Researcher: The target is a DUF5085 domain-containing protein from Clostridium, with this sequence: MKIKNKSLELNNLLAIEQVCKKDEVVKLMAELKKFIIDNDLYPTGPVVYQILDEGQESRNTYKVYIPINASVKLSSDSQLEFINRISLESSLSCRVVDEEDLEMSKELLKLCAEQSDKRLIEPFYYVYLDGYGDPIFDIFSEIQD

The starting design is a 79-residue minibinder: QKRRSFRRFFVLRLTDSNGRKRILFVDKLDEDDDGDRPDMIVRIIDLDEGKMREFLFYRDSDDDPLDFDLDIEEFDLDN

Computed backbone of the complex, before any changes:
């Protein structure tokens, strides 16, 4: 397993934020993908999400992002948000091949940063990679100087 | 040649979103004495599965102190 200091750069993102259970996040991803296709847009990169707040009964606030091929204008009553850019110039990252290892891997990244007297900025970004079965994650956390 | 290494050792407890519990034993080594030793050793006990994973942290690049290569080994605790 490799831990790397690298950037995360994403442009022209559609985002949706919702309180839901972990097993409902994939449905949220699918809803956002359907909106993209239905509006003659296409993704330019992987799905990304964050866990913004941990709630009761395993219901958390998730924010899901998909980079797309163009800027969009959304109505004022839309549930979606358009974000011009997400840019982490310096972040710690690793690849997680089992979802059950996500929390452990986040802790390993924190320990690694601490070894160099650095702190990580939460919440983490989770790059969701579809491996034709089980998901693979690239996790990122911005390094605080 | 014998040298006393200064170490920082501590224990962390993790519970994930599914309620899975793990204990982390962290051993921060005093530094790379001979270039052959890891900078840190983390042993992770999975209480629900009775398994331990050992992570050996090696610097992966001379130019970036935050890059690490982790050697991972898994053990059954009932043996």
């Amino acid at each position: 397993m490799k831990i790397k200091n690298k950037s995360l750069e994403l442009n022209n993102l559609l985002a949706i934020e919702q309180v839901c259970k972990k097993d409902e996040v994939v449905k949220l991803m699918a809803e956002l993908k359907k909106f993209i296709i239905d509006n003659d847009l296409y993704p330019t990169g992987p799905v990304v999400y964050q866990i913004l707040d941990e709630g009761q009964e395993s219901r958390n606030t998730y924010k899901v992002y998909i980079p797309i091929n163009a800027s969009v204008k959304l109505s004022s009553d839309s549930q979606l948000e358009f974000i011009n850019r997400i840019s982490l110039e310096s972040s710690l990252s690793c690849r997680v091949v089992d979802e059950e290892d996500l929390e452990m891997s986040k802790e390993l990244l924190k320990l690694c940063a601490e070894q160099s007297d650095k702190r990580l900025i939460e919440p983490f970004y989770y790059v969701y990679l579809d491996g034709y079965g089980d998901p693979i994650f690239d996790i990122f956390s911005e390094i605080q100087d | 040649q014998k040298r006393r290494s200064f170490r920082r050792f501590f224990v962390l407890r993790l519970t994930d979103s599914n309620g899975r519990k793990r204990i982390l034993f962290v051993d921060k080594l005093d530094e790379d004495d001979d270039g052959d030793r890891p900078d840190m050793i983390v042993r992770i006990i999975d209480l629900d599965e009775g398994k331990m994973r050992e992570f050996l942290f090696y610097r992966d690049s001379d130019d970036d102190p935050l890059d690490f290569d982790l050697d991972i080994e898994e053990f059954d605790l009932d043996n």

Where do they meet?

Modeller: Every structure and effect here comes from a computed prediction of the interface, not from measurement. The binder's strands cover a helical target surface, with hydrophobic side chains against Met104, Leu108 and Leu111 and basic ones near Glu100, Asp101 and Glu114. The binder's fifth strand also pairs with the target's N-terminal strand, while nearby aspartates meet target Lys2 and Lys4.

Researcher: What does I23E do in the binder's second strand?

Modeller: It is disfavored by the calculation. Neither side chain keeps a steady target contact, so the cause is unclear. A charge here may disturb the sheet, since binder Arg20 loses its salt bridge to target Glu100 and other contacts shift.

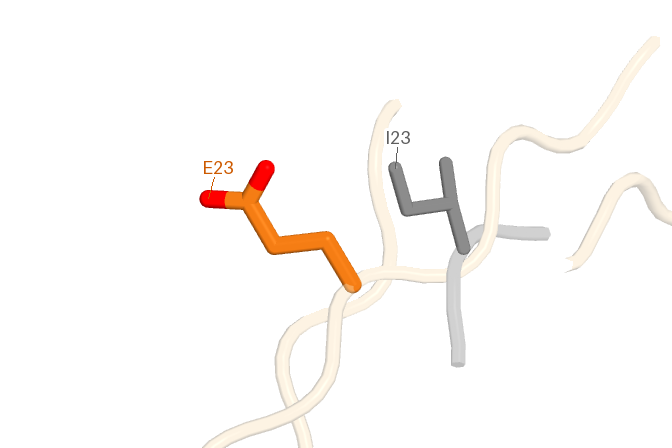
I23E, with the old side chain gray and the new orange; target residues, blue in close-ups, are too distant to appear. These views use one predicted model apiece and draw its polar contacts as dashes; the text follows the consensus of the predictions, so the two can differ.

Researcher: And the loop substitutions N18Q/D60N/D67F?

Modeller: This variant is a far poorer predicted binder, and it cannot be placed reliably. Asn18 only grazes target Lys22, but Asp60 pairs with target Lys2 and Lys4, and Asp67 with Lys4. Removing both negative charges plausibly hurts, though no single substitution can be blamed.

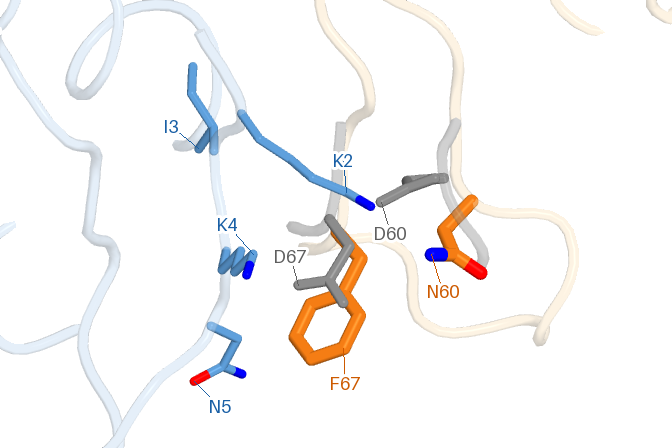
D67F and D60N with target Lys2, Ile3, Lys4 and Asn5.

Researcher: What about I44V in the third strand?

Modeller: The modelled interface improves, and this becomes the working design. Valine rests against target Met104 as isoleucine does, while binder Met40 gains contact with target Gln115. The smaller side chain may let the sheet settle better against the helix.

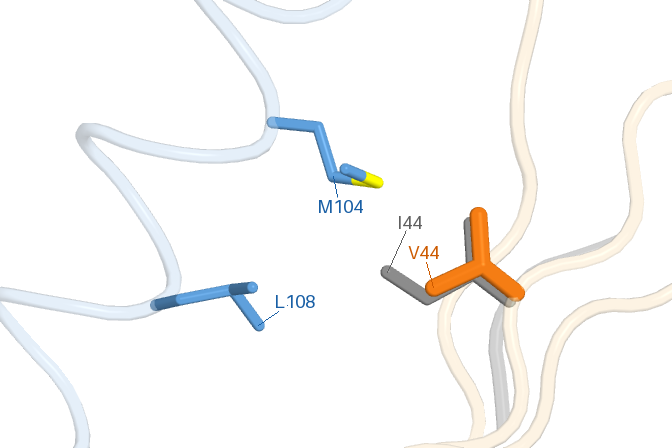
I44V with target Met104 and Leu108.

Researcher: How does L66I fare, in the loop before the fifth strand?

Modeller: It is predicted to bind more weakly. Isoleucine keeps leucine's contacts with target Asn5, Ser116, Lys118 and Ile143, and adds Leu92, so the contacts don't explain the decline. Branching closer to the backbone might suit this loop less well.

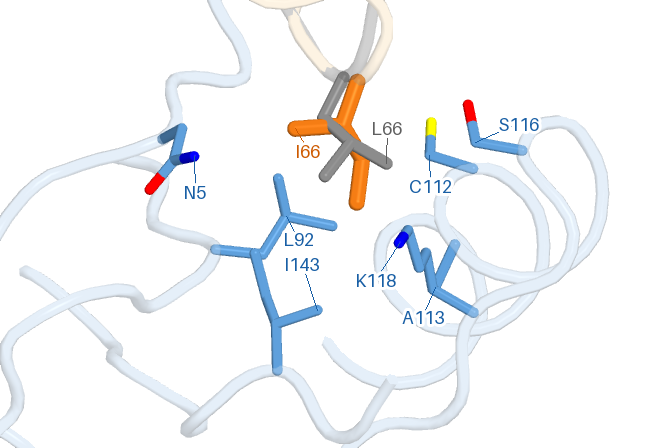
L66I among target residues including Asn5, Leu92, Ser116, Lys118 and Ile143.

Researcher: What happens with D16H/R22N/F55E, across the sheet?

Modeller: The modelled interface deteriorates sharply, leaving no trustworthy arrangement. In the working design, Asp16 touches target Glu103, Arg22 engages target Glu100 and Asp101, and Phe55 covers target Met104 and Leu108. A carboxylate facing that hydrophobic patch is a likely problem, but its effect isn't isolated.

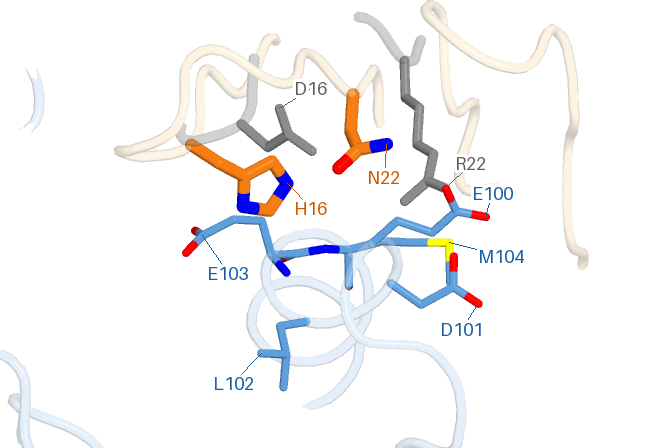
D16H and R22N overlaid on the earlier pose, with target residues Glu100 through Met104.

Researcher: And R20P/D67E/L70M?

Modeller: The modelled interaction gets much weaker. Proline, generally a poor strand residue, removes Arg20's salt bridge to target Glu100. In the loop, Glu67 still touches target Lys4 but lacks aspartate's salt bridge. Met70 keeps the backbone pairing with target Met1 but loses leucine's contact with target Ile3. Any of these could contribute.

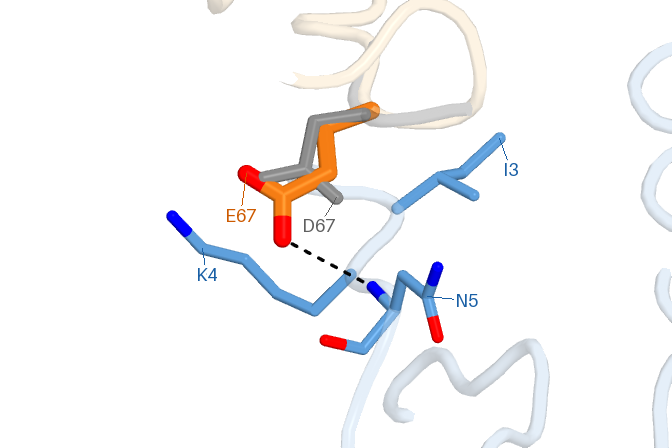
D67E with target Ile3, Lys4 and Asn5.

Researcher: What does K28S do in the second strand?

Modeller: It makes a poorer predicted binder. Lysine forms a salt bridge with target Glu114 and lies against Gln115, whereas serine only hydrogen-bonds to Gln115. That bond apparently cannot replace the longer side chain's charge pairing.

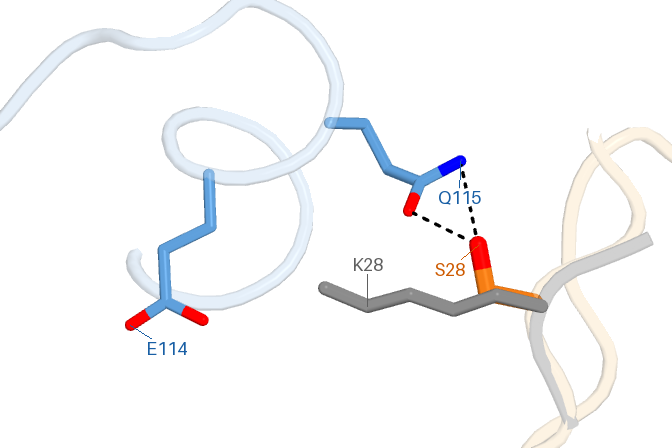
K28S with target Glu114 and Gln115.

Researcher: How about D60W, in the loop after the fourth strand?

Modeller: The calculation disfavors it. Aspartate's salt bridge to target Lys4 disappears, and tryptophan finds no lasting partner. Binder Asp67 loses its bridge to the same lysine, suggesting that this loop works as an acidic unit.

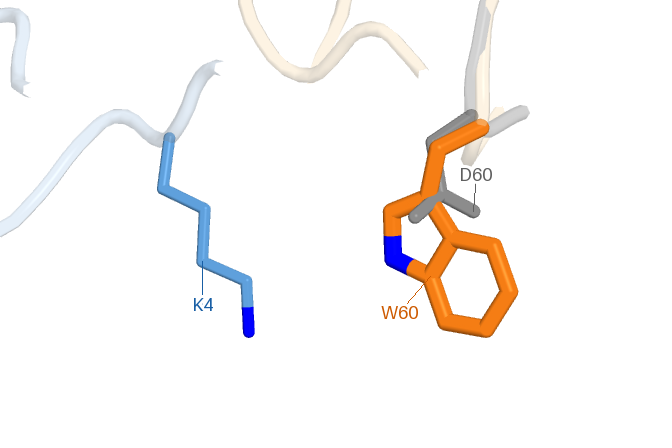
D60W with target Lys4.

Researcher: What comes of R53F/D64R/D69L?

Modeller: Predicted binding is far weaker, and the binder's placement is uncertain. The original residues supply a salt bridge to target Asp101, a hydrogen bond to target Asn5 and a salt bridge to target Lys2, respectively. The variant also makes the binder less negative near the target's lysines, which may add to the combined cost.

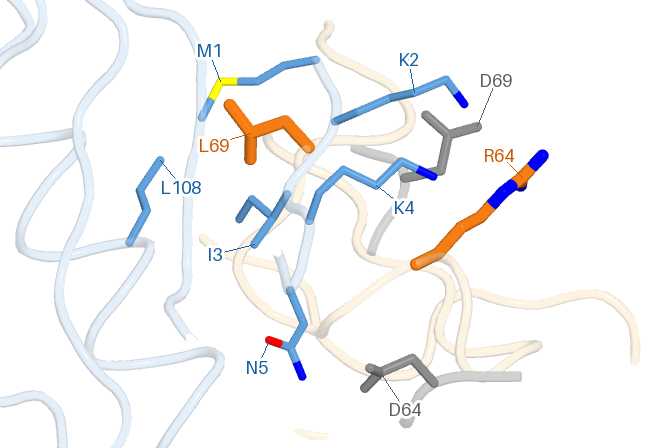
D64R and D69L overlaid on the earlier pose, with target Met1 through Asn5 and Leu108.

Researcher: And L70H alone, in the fifth strand?

Modeller: It is strongly disfavored by the calculation. Leucine pairs backbone to backbone with target Met1 and touches both Met1 and Ile3. Histidine still touches Met1 and hydrogen-bonds to its backbone, but the strand pairing there and the Ile3 contact are lost, as is binder Asp69's bridge to target Lys2. A polar ring seems ill suited to this hydrophobic spot.

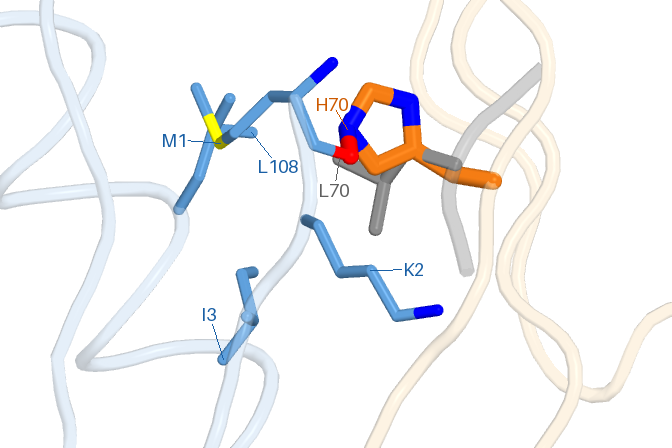
L70H with target Met1, Lys2, Ile3 and Leu108.

Researcher: What is the effect of L14F/D64E/I72V?

Modeller: The modelled interface deteriorates. In the first strand, Phe14 reaches target Glu103 and Met104 in addition to Glu107. Meanwhile Glu64 loses target Asn5, Val72 loses a marginal contact with target Met1, and binder Arg22 lets go of target Glu100 and Asp101. The larger ring might displace its neighbors, but the three effects can't be separated.

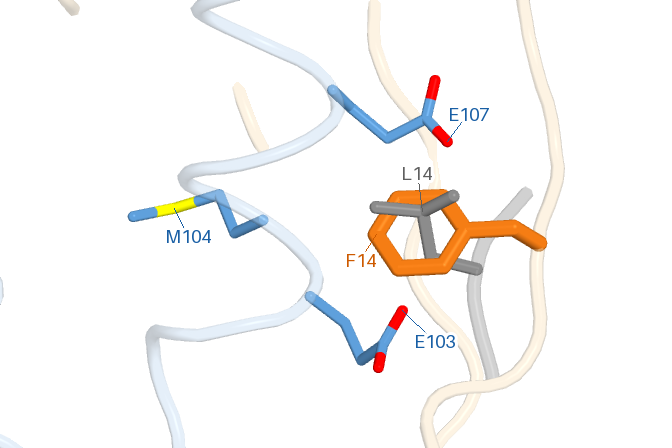
L14F with target Glu103, Met104 and Glu107.

Researcher: What about R53Y in the fourth strand?

Modeller: This variant is predicted to bind more weakly. Arginine both pairs with target Asp101 and lies against Met104, while tyrosine maintains neither contact. A flexible chain with a positive tip appears to suit this boundary between hydrophobic and acidic surface.

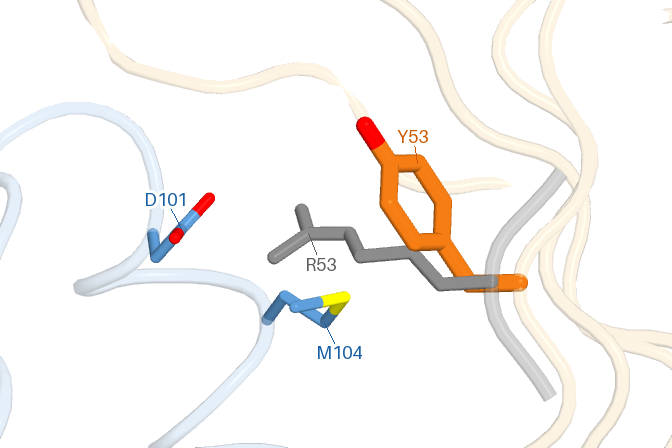
R53Y with target Asp101 and Met104.

Researcher: How does L12I/D64N/L70V fare?

Modeller: The modelled interaction gets stronger, so all three join I44V in the working design. In the first strand, Ile12 keeps target Glu107 and adds Leu111. Val70 preserves the backbone pairing and the contacts with target Met1 and Ile3, while Asn64 gives up target Asn5. Binder Phe57 now reaches target Ile3, and binder Ile72 settles against target Met1. Better hydrophobic packing could explain the gain, but the credit belongs to the set.

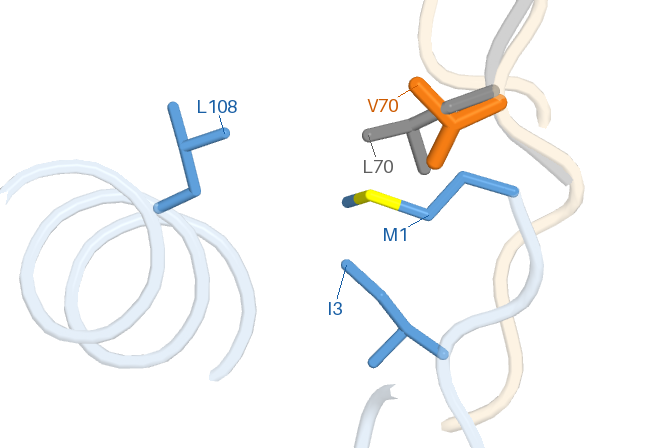
L70V with target Met1, Ile3 and Leu108.

Researcher: And L24R in the second strand?

Modeller: It is a much poorer predicted binder. Leucine lies against target Glu107, and arginine, despite its opposite charge, forms no stable contact there. Binder Ile12 also loses target Glu107 and Leu111. The position seems to need nonpolar packing even beside a glutamate.

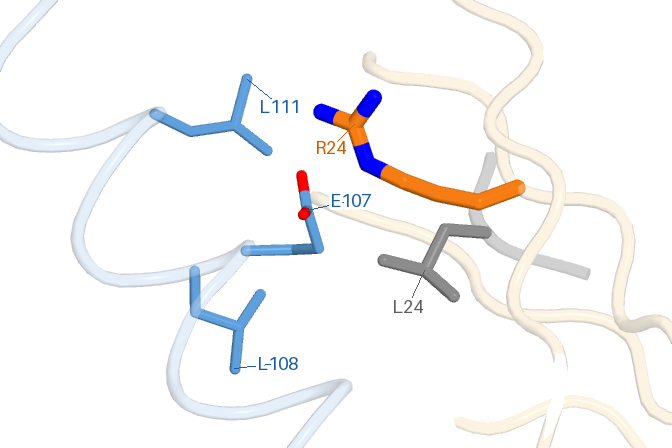
L24R with target Glu107, Leu108 and Leu111.

Researcher: What does R20H/R22N/F68M do?

Modeller: Predicted binding is about the same, and the working design stays as it is. Both second-strand salt bridges, to target Glu100 and Asp101, vanish. Met68 keeps the backbone bond to target Ile3, but its side chain rests on Ile3 instead of Cys112 and Gln115. Either those bridges matter little, or other changes offset their loss, including a regained bridge from binder Asp60 to target Lys2.

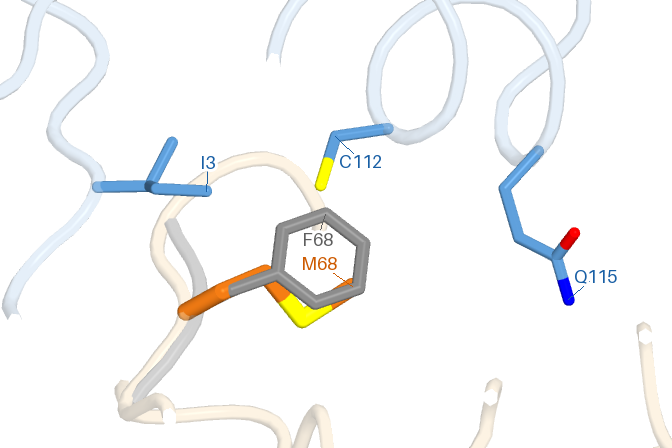
F68M with target Ile3, Cys112 and Gln115.

Researcher: And N18K, in the loop after the first strand?

Modeller: The modelled interaction is essentially unchanged, and the substitution isn't kept. Asparagine only brushes target Lys22, and lysine has no consistent partner, so this position probably contributes little.

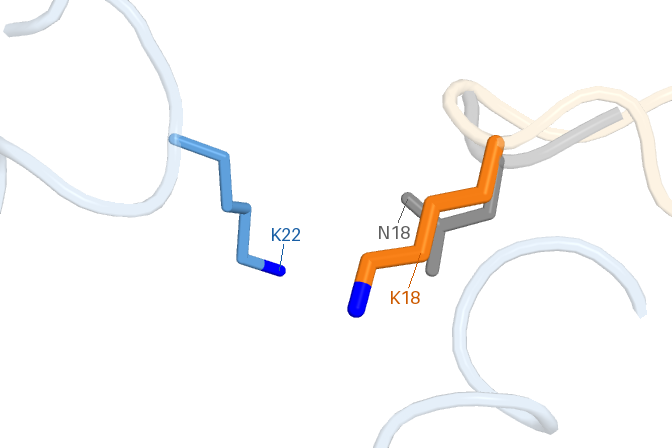
N18K with target Lys22.

Researcher: Which design comes out best overall?

Modeller: The one carrying L12I/I44V/D64N/L70V. It has a confidently modelled interface and is a far better predicted binder than the starting design.

Its sequence is: QKRRSFRRFFVIRLTDSNGRKRILFVDKLDEDDDGDRPDMIVRVIDLDEGKMREFLFYRDSDDNPLDFDVDIEEFDLDN

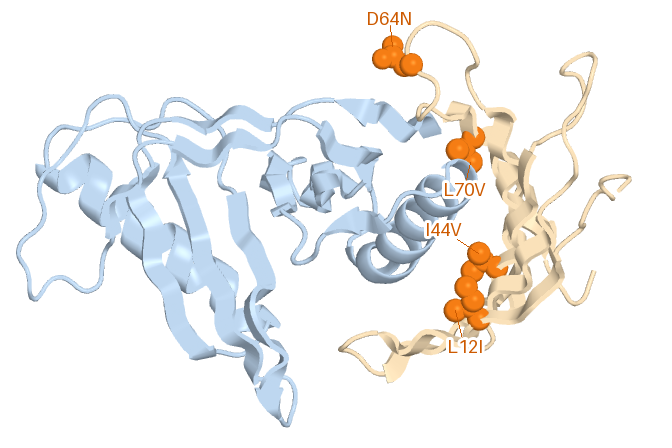
The final complex, with the target pale blue, the binder pale orange and the side chains of L12I/I44V/D64N/L70V as orange spheres.

Researcher: What does this target want from a binder?

Modeller: The predictions favor a hydrophobic sheet face over target Met104, Glu107, Leu108 and Leu111. The binder supplies it through phenylalanines at 10, 55 and 57, Met40, and aliphatic side chains at 12, 14, 24, 26, 42 and 44, with valine preferred to isoleucine at 44. They also favor strand pairing from binder positions 68 and 70 to target Ile3 and Met1, with valine or leucine at 70.

Around that core, the calculation prefers complementary charges: binder Lys28 for target Glu114, binder Arg53 for target Asp101, and binder aspartates at 60, and probably 67 and 69, for target Lys4 and Lys2. The contacts from binder positions 18 and 64, and possibly 20 and 22, look more dispensable.

The predictions argue against glutamate at binder position 23, arginine at 24, isoleucine at 66, histidine at 70, and aromatic replacements for the charges at 53 and 60.